The target is a bacterial NUDIX domain protein. Its binding site is built largely from loops and strands, with aromatic and proline side chains lying near charged ones.

Target sequence: MAGERSVGLLLYRKRPPEGHVEVLIAKMGGPFWANKHAHSWTVPKGLVTEADADDAAAAEREFAEEMGRSAPPGTSADLGTSRSGSKTIVVLAREGDFDADDIVSNTFEVEWPPRSGLVQQFPEVERASWVTPQDARQLLAKSQTVFIDRLLELLANTGEVSG

The starting design is a helical minibinder of 83 residues: QRLEDYANELRWALLWIIDLYKEAEDNSDLRAILVRLYNRAQALLASVRRAAAAGVDFVDEEAMDDLFDEAQDVYKRMVRKRR

The two are predicted to dock like this:
């Protein structure tokens, strides 16, 4: 059995008139994350399944399942990997727009605390937001902040980042 | 105190992982992941207990966040497959 592989899609956009970069990130829902703010956000991502043709297909499927709507179409750039515990996180970058205020998140029920008799309901994704790269570094899980640096390097090397 | 709160979260994670394992009875791949998560949660709990016994305020917070993220990934896979 191979180690776990999780794939995410990091959407970015350039805001007129200066072209400043923003990235789309999602606040993780659930009992462990509900009272955290810093380092409690994620690139929309999830585990690869054997039904996925490749990483891009997995990233698109997970994005749609978590955000409630398909990602905008476009070319994806591979930002490489990061280690997170026993799994490999892969992030693909794509330029595109998405209405962060109009996500549809599935909810789950869990008895929390365990064995308490208290069944609580949590969203899988609490909310989504377009943020600056600086804010993304403070909000994303620490294993994922490297992808912001790699995105900015990629855009600077192609002349796509103002500033 | 901070170490006690982390130990409680890890005990709760262990119980939740057990419940997920029971629910994954027909999925050997998810069960294998859950066994690894259980072992990692146990190791983290042992580390927190050692720090408490030594009077050292240390927790590998990134490892805890990774554990919880991975447990929720498994949960999401289980509920989506049931539907």
């Amino acid at each position: 059995m191979a180690g776990e592989r999780s794939v995410g899609l990091l959407l970015y956009r350039k805001r007129p008139p200066e072209g400043h970069v923003e990235v789309l990130i999602a606040k993780m829902g659930g009992p462990f994350w509900a009272n955290k703010h810093a380092h409690s956000w994620t690139v929309p991502k999830g585990l690869v399944t054997e039904a996925d043709a490749d990483d891009a297909a997995a990233a698109e499927r997970e994005f749609a399942e978590e955000m409630g709507r398909s990602a905008p179409p476009g070319t994806s750039a591979d930002l490489g990997t990061s280690r997170s515990g026993s799994k490999t996180i892969v992030v693909l970058a794509r330029e595109g727009d998405f209405d962060a205020d109009d996500i549809v998140s599935n909810t789950f029920e869990v008895e929390w605390p365990p064995r308490s008799g208290l069944v609580q309901q949590f969203p899988e994704v609490e909310r989504a937001s377009w943020v600056t790269p600086q804010d993304a570094r403070q909000l994303l899980a620490k294993s994922q902040t490297v992808f912001i640096d790699r995105l900015l390097e990629l855009l600077a090397n192609t002349g796509e980042v103002s500033g | 105190q901070r170490l006690e709160d982390y130990a409680n979260e890890l005990r709760w994670a262990l119980l939740w992982i057990i419940d997920l394992y029971k629910e994954a009875e027909d999925n050997s791949d998810l069960r294998a992941i859950l066994v690894r998560l259980y072992n990692r949660a146990q190791a983290l709990l042992a580390s927190v207990r050692r720090a408490a016994a030594a009077g050292v305020d240390f927790v590998d917070e990134e490892a805890m966040d990774d554990l919880f993220d991975e447990a929720q990934d498994v949960y999401k896979r289980m509920v989506r497959k049931r539907r």

All the structures and outcomes here are model predictions; none comes from an experiment. Edits always refer to the binder, and each mutant is made from the running best and compared with it.

## Mutant 1: position 77

R77, in the binder's third helix, rests against the target's L47. Is predicted binding worse or better with R77M?

Neither; it is about the same, and the starting design stays. Methionine also rests against L47, suggesting that this contact needs a greasy stretch of side chain more than a charge.

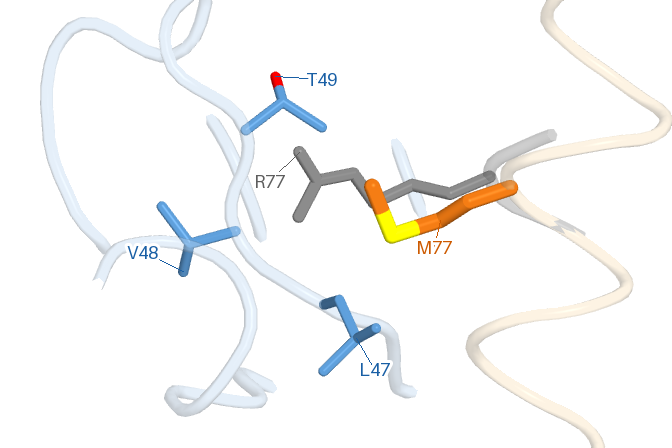
R77M beside the target's L47, V48 and T49, with the old side chain gray, the new one orange and target residues blue. In every panel, a dashed line is a polar contact in that particular model; the discussion ignores those that don't recur across predictions.

## Mutant 2: positions 9, 28 and 72

In helix 1, E9 grazes the target's F32. In helix 2, S28 has no lasting contact, and in helix 3, Q72 hydrogen-bonds to the backbone of the target's G29. Are E9D, S28A and Q72W a predicted upgrade over the running best?

Yes, and all three are carried forward. D9 and A28 change little, while W72 lies against the target's G30, P31, F108 and V110. Burying a broad ring among nonpolar groups is the likeliest source of the gain, though this mutant alone cannot prove it.

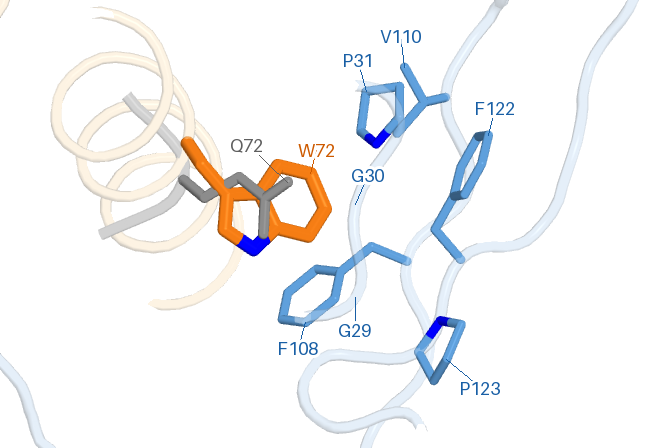
Q72W with the target's G29, G30, P31, F108 and V110.

## Mutant 3: positions 65 and 69

In helix 3, D65 touches the target's W33, and D69 forms salt bridges with its K45 and K87. What is the predicted binding outcome of D65E with D69Y?

No meaningful shift, so neither is kept. E65 hydrogen-bonds to the backbone of the target's K142. Y69 touches the target's M28, W33 and K45, hydrogen-bonding to that lysine. The new contacts may simply offset the lost salt bridges.

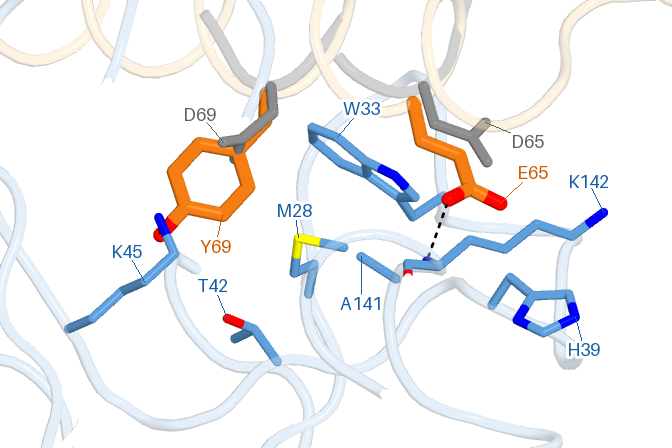
D65E and D69Y with the target's M28, W33, K45 and K142.

## Mutant 4: positions 15 and 70

L15, in helix 1, meets the target's P114 and R115. E70, in helix 3, hydrogen-bonds to the target's S86 and touches its G85 and K87. How do L15M and E70L affect the computed favourability of binding?

It goes down, and both are dropped. M15 keeps the same partners, but L70 only brushes the target. Leucine cannot replace those hydrogen bonds, which makes E70L the likelier culprit.

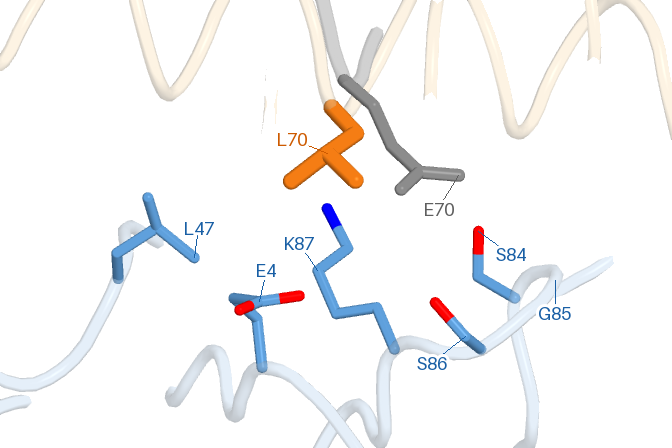
E70L with the target's E4, L47, G85, S86 and K87.

## Mutant 5: position 69

The binder's D69 pairs with the target's K45 and K87. Does D69E hurt predicted binding?

No, it actually helps, and E69 joins the running best. Glutamate gives up the bridge to K87, keeps the one to K45 and adds contact with the target's W33. Its extra methylene probably lets it combine a charge pair with nonpolar contact, whereas tyrosine sacrificed the charge.

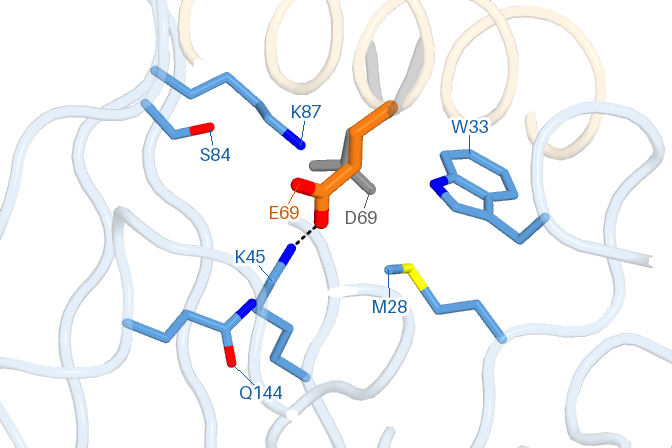
D69E with the target's W33, K45 and K87.

## Mutant 6: positions 33, 68 and 76

I33, in helix 2, skims the target's E4. In helix 3, F68 sits against the target's F32 and W33, while K76 touches its F108 and pairs with its E124. Is predicted binding worse or better with I33L, F68L and K76I?

Worse, so none is kept. L33 remains peripheral, L68 holds F32 but loses W33, and I76 holds F108 without the salt bridge. Either loss could explain the decline.

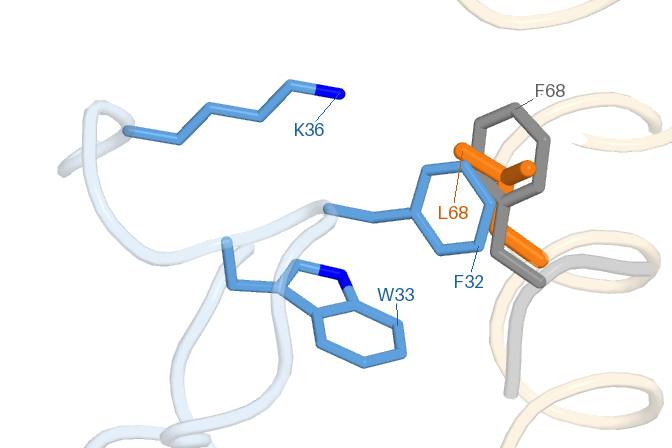
F68L with the target's F32, W33 and K36.

## Mutant 7: positions 47, 68 and 72

S47, in helix 2, makes no regular contact. F68 meets the target's F32 and W33, and W72 spans its G30, P31, W33, F108 and V110. Are S47D, F68L and W72Q a predicted upgrade?

No, they are a downgrade and are discarded. D47 stays off the interface, and L68 retains both aromatic partners. Q72 hydrogen-bonds to the target's G29 backbone but keeps only F108 of the tryptophan's partners, so suspicion falls mainly there.

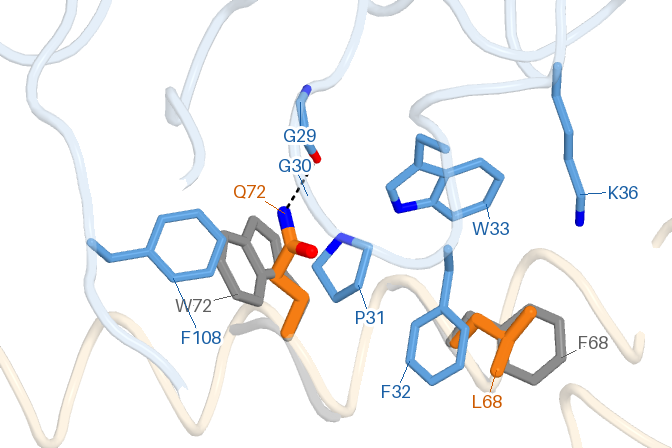
W72Q and F68L with the target's G29, P31, F32, W33 and F108.

## Mutant 8: positions 62, 68 and 77

Along helix 3, E62 grazes the target's K142 and S143, F68 meets its F32 and W33, and R77 now pairs with its E4. What is the predicted binding outcome of E62D, F68R and R77K?

A reduction, and the running best stands. The binder changes position, with D62 still marginal and K77 losing the salt bridge. R68 hydrogen-bonds to the target's F32 and W33 backbone but brings its positive charge near the target's K27. That repulsion may contribute, though the edits cannot be separated.

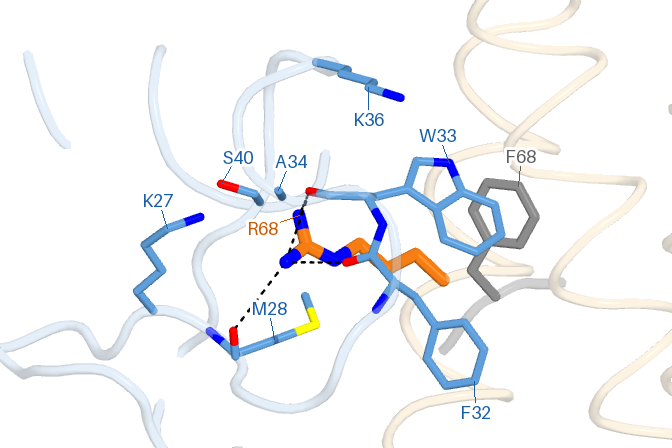
F68R with the target's K27, F32, W33 and S40.

## Mutant 9: positions 12, 68 and 72

W12, in helix 1, lies against the target's W112, P113 and P114, while F68 and W72 cover the patch around its W33. How do W12Q, F68L and W72Q affect the computed favourability of binding?

It goes down sharply, and all are rejected. L68 and Q72 behave as in mutant 7, and Q12 loses P113. The steeper fall, with W12Q in place of S47D, suggests that a large ring suits this proline-rich loop.

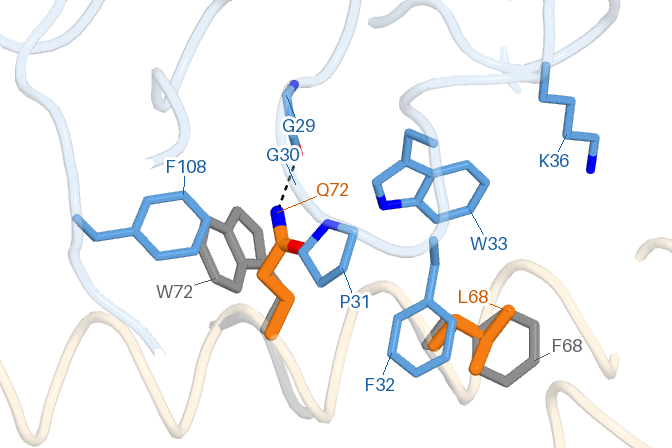
W72Q and F68L with the target's G29, P31, F32, W33 and F108.

## Mutant 10: position 72

The binder's W72 reaches from the target's G30, P31 and W33 to its F108 and V110. Does W72Q on its own hurt predicted binding?

Yes, binding suffers in the model, so W72 stays. Glutamine offers just a hydrogen bond to the target's G29 backbone. This isolates the tryptophan's value and supports the idea that nonpolar coverage outweighs that bond.

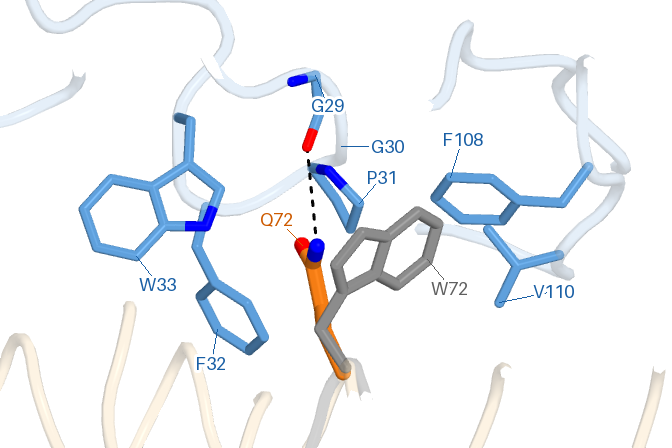
W72Q with the target's G29, G30, P31, W33, F108 and V110.

## Mutant 11: positions 66 and 80

In helix 3, D66 hydrogen-bonds to the target's S84 and G85, and R80 pairs with its E124. Is predicted binding worse or better with D66I and R80L?

Neither, and the running best is unchanged. I66 leans on S84, and L80 brushes the target's F108. Several polar bonds vanish at little apparent cost, which the contacts do not explain.

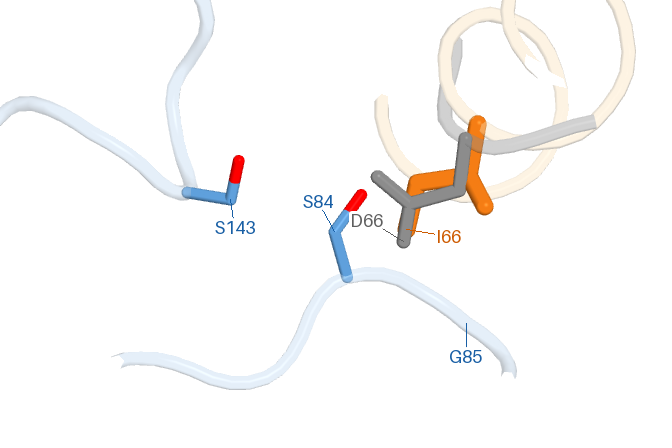
D66I with the target's S84, G85 and S143.

## Mutant 12: positions 18, 68 and 75

I18, in helix 1, skims the target's R115, and F68 meets its F32 and W33. Y75, in helix 3, touches the target's F108 and V110 and hydrogen-bonds to its E109 backbone. Are I18V, F68Q and Y75N a predicted upgrade?

No, they are a sideways move and are not kept. The binder settles differently: V18 is out of contact, Q68 keeps W33 and N75 keeps F108. Apparently neither binder ring is indispensable, perhaps because the rearrangement compensates.

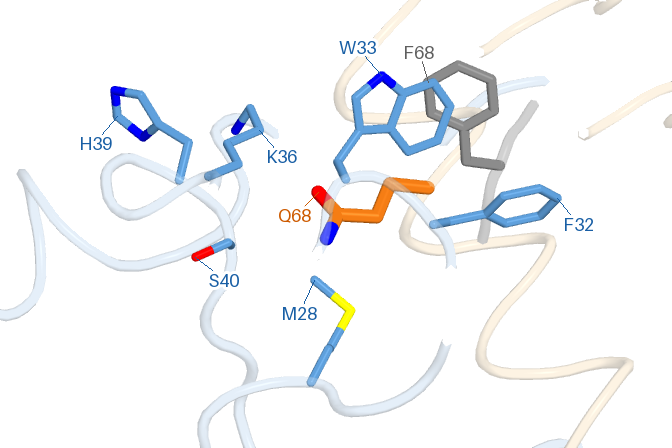
F68Q with the target's F32, W33 and K36.

## Mutant 13: positions 72 and 75

The binder's W72 and Y75 both touch the target's F108 and V110, and Y75 also bonds to its E109 backbone. What is the predicted binding outcome of W72Q with Y75F?

A reduction, so both are dropped. Q72 hydrogen-bonds to the target's G29 and E124. F75 loses the E109 bond but spreads onto the target's G30, P31, F122 and P123. Even a neighbouring ring taking over some of its contacts seems unable to replace W72.

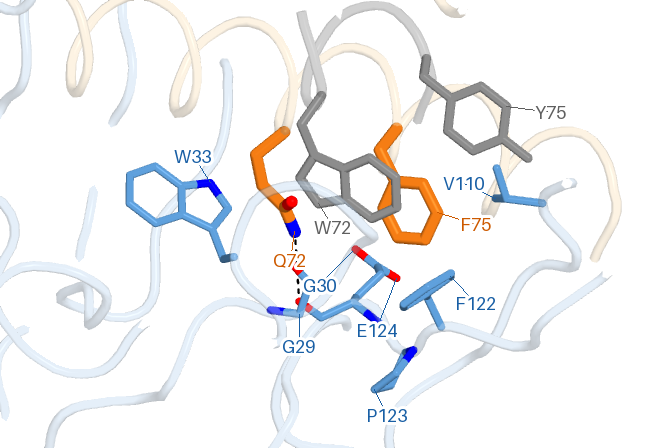
W72Q and Y75F with the target's G29, G30, V110, F122, P123 and E124.

## Mutant 14: positions 16, 19 and 68

In helix 1, W16 touches the target's F32, V110 and W112, and D19 pairs with its R115. F68 meets the target's F32 and W33. How do W16F, D19W and F68V affect the computed favourability of binding?

It drops steeply, and none is kept. F16 touches the target's P31 and W112, and V68 keeps both partners. W19 trades the salt bridge for contact with the target's V110, while W72 loses its hold on V110 and P31. The added bulk may disturb that packing, but no edit is isolated.

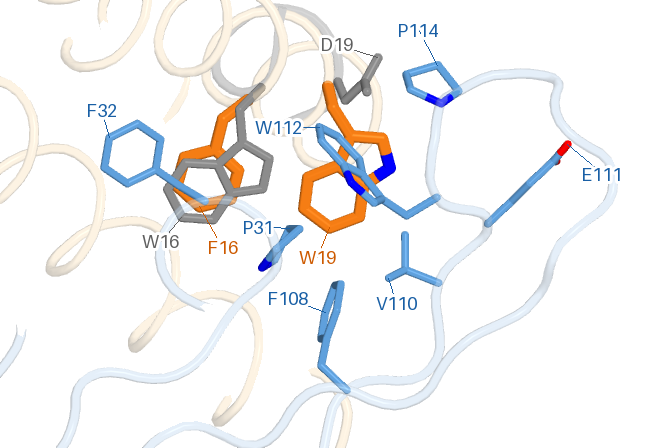
W16F and D19W with the target's P31, F32, V110 and W112, the old binder overlaid on the new pose.

## Mutant 15: positions 15 and 62

The binder's L15 rests on the target's P114, and its E62 grazes the target's K142 and S143. Do L15K and E62K hurt predicted binding?

Yes, badly, and both are rejected. The binder moves, K15 loses contact, K62 hydrogen-bonds to the target's R83 backbone, and the binder's D19 loses its salt bridge. Both edits add positive charge where the target already has it, at R115 and K142, so repulsion is a plausible cause.

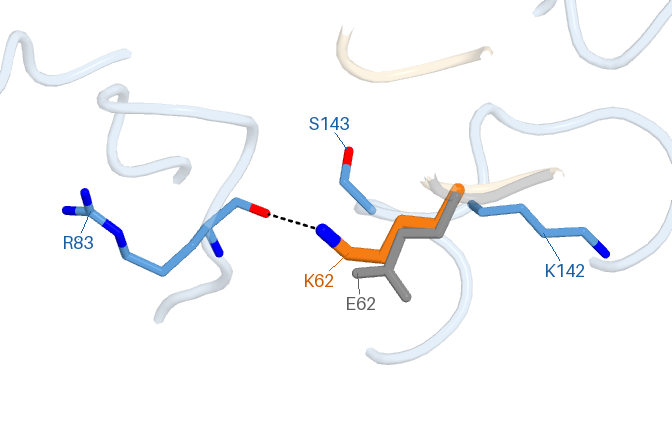
E62K with the target's R83, K142 and S143, the old binder overlaid on the new pose.

## Mutant 16: position 76

The binder's K76 lies along the target's F108 and forms a salt bridge with its E124. Is predicted binding worse or better with K76H?

Far worse, so K76 stays. Histidine touches both partners but makes no salt bridge, and the binder's W72 loses contact with F108. Histidine is shorter and mostly uncharged, so this position probably needs lysine's reach and charge, consistent with the decline in the mutant carrying K76I.

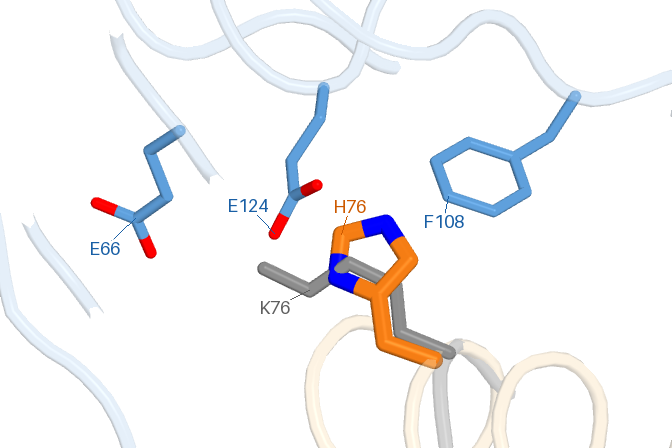
K76H with the target's E66, F108 and E124.

## Mutant 17: positions 16 and 80

The binder's W16 touches the target's F32, V110 and W112, and its R80 pairs with the target's E124. Are W16L and R80K a predicted upgrade over the running best?

Yes, and both are carried forward. L16 keeps only W112, and K80 exchanges the salt bridge for contact with the target's F108. The contacts do not explain the gain, and neither edit can take sole credit.

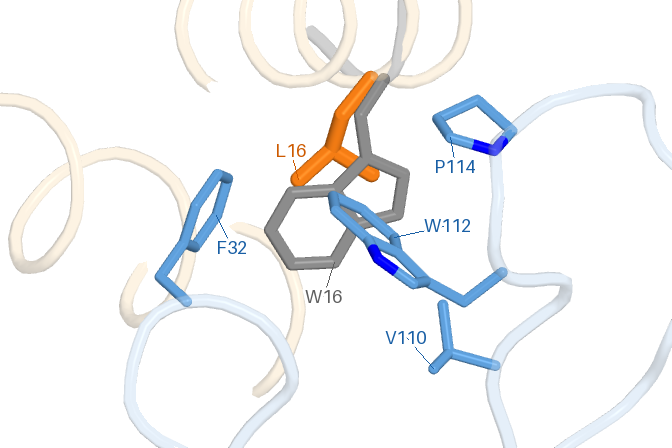
W16L with the target's F32, V110, W112 and P114.

## What the target wants

Mutant 17 is the best design overall. It carries E9D, W16L, S28A, D69E, Q72W and R80K, and is predicted to bind far better than the start, with a confidently modelled interface.

Final sequence: QRLEDYANDLRWALLLIIDLYKEAEDNADLRAILVRLYNRAQALLASVRRAAAAGVDFVDEEAMDDLFEEAWDVYKRMVKKRR

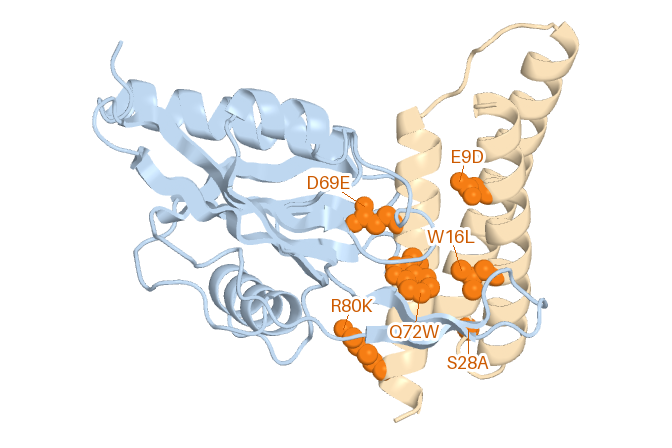
The final complex, with the target pale blue, the binder pale orange and side chains that differ from the start as orange spheres.

The predictions favor an interface carried by helices 1 and 3, with the clearest support at three binder positions. Position 72 wants tryptophan across the target's P31, W33, F108 and V110. Position 69 prefers glutamate to aspartate, meeting the target's K45 and W33. Position 76 wants lysine, lying along the target's F108 and pairing with its E124.

Combined edits give more tentative support for a large ring at 12 against the target's W112–P114 loop, a nonpolar residue at 15, an acid at 19 facing the target's R115, and a hydrogen-bonding side chain at 70 for its S86. Leucine suffices at 16 alongside lysine at 80, and positions 66, 68, 75 and 77 each tolerate a change in at least one setting.

The predictions argue against glutamine at 72, losing the positive charge at 76, and adding positive charge near the target's K27, R115 or K142.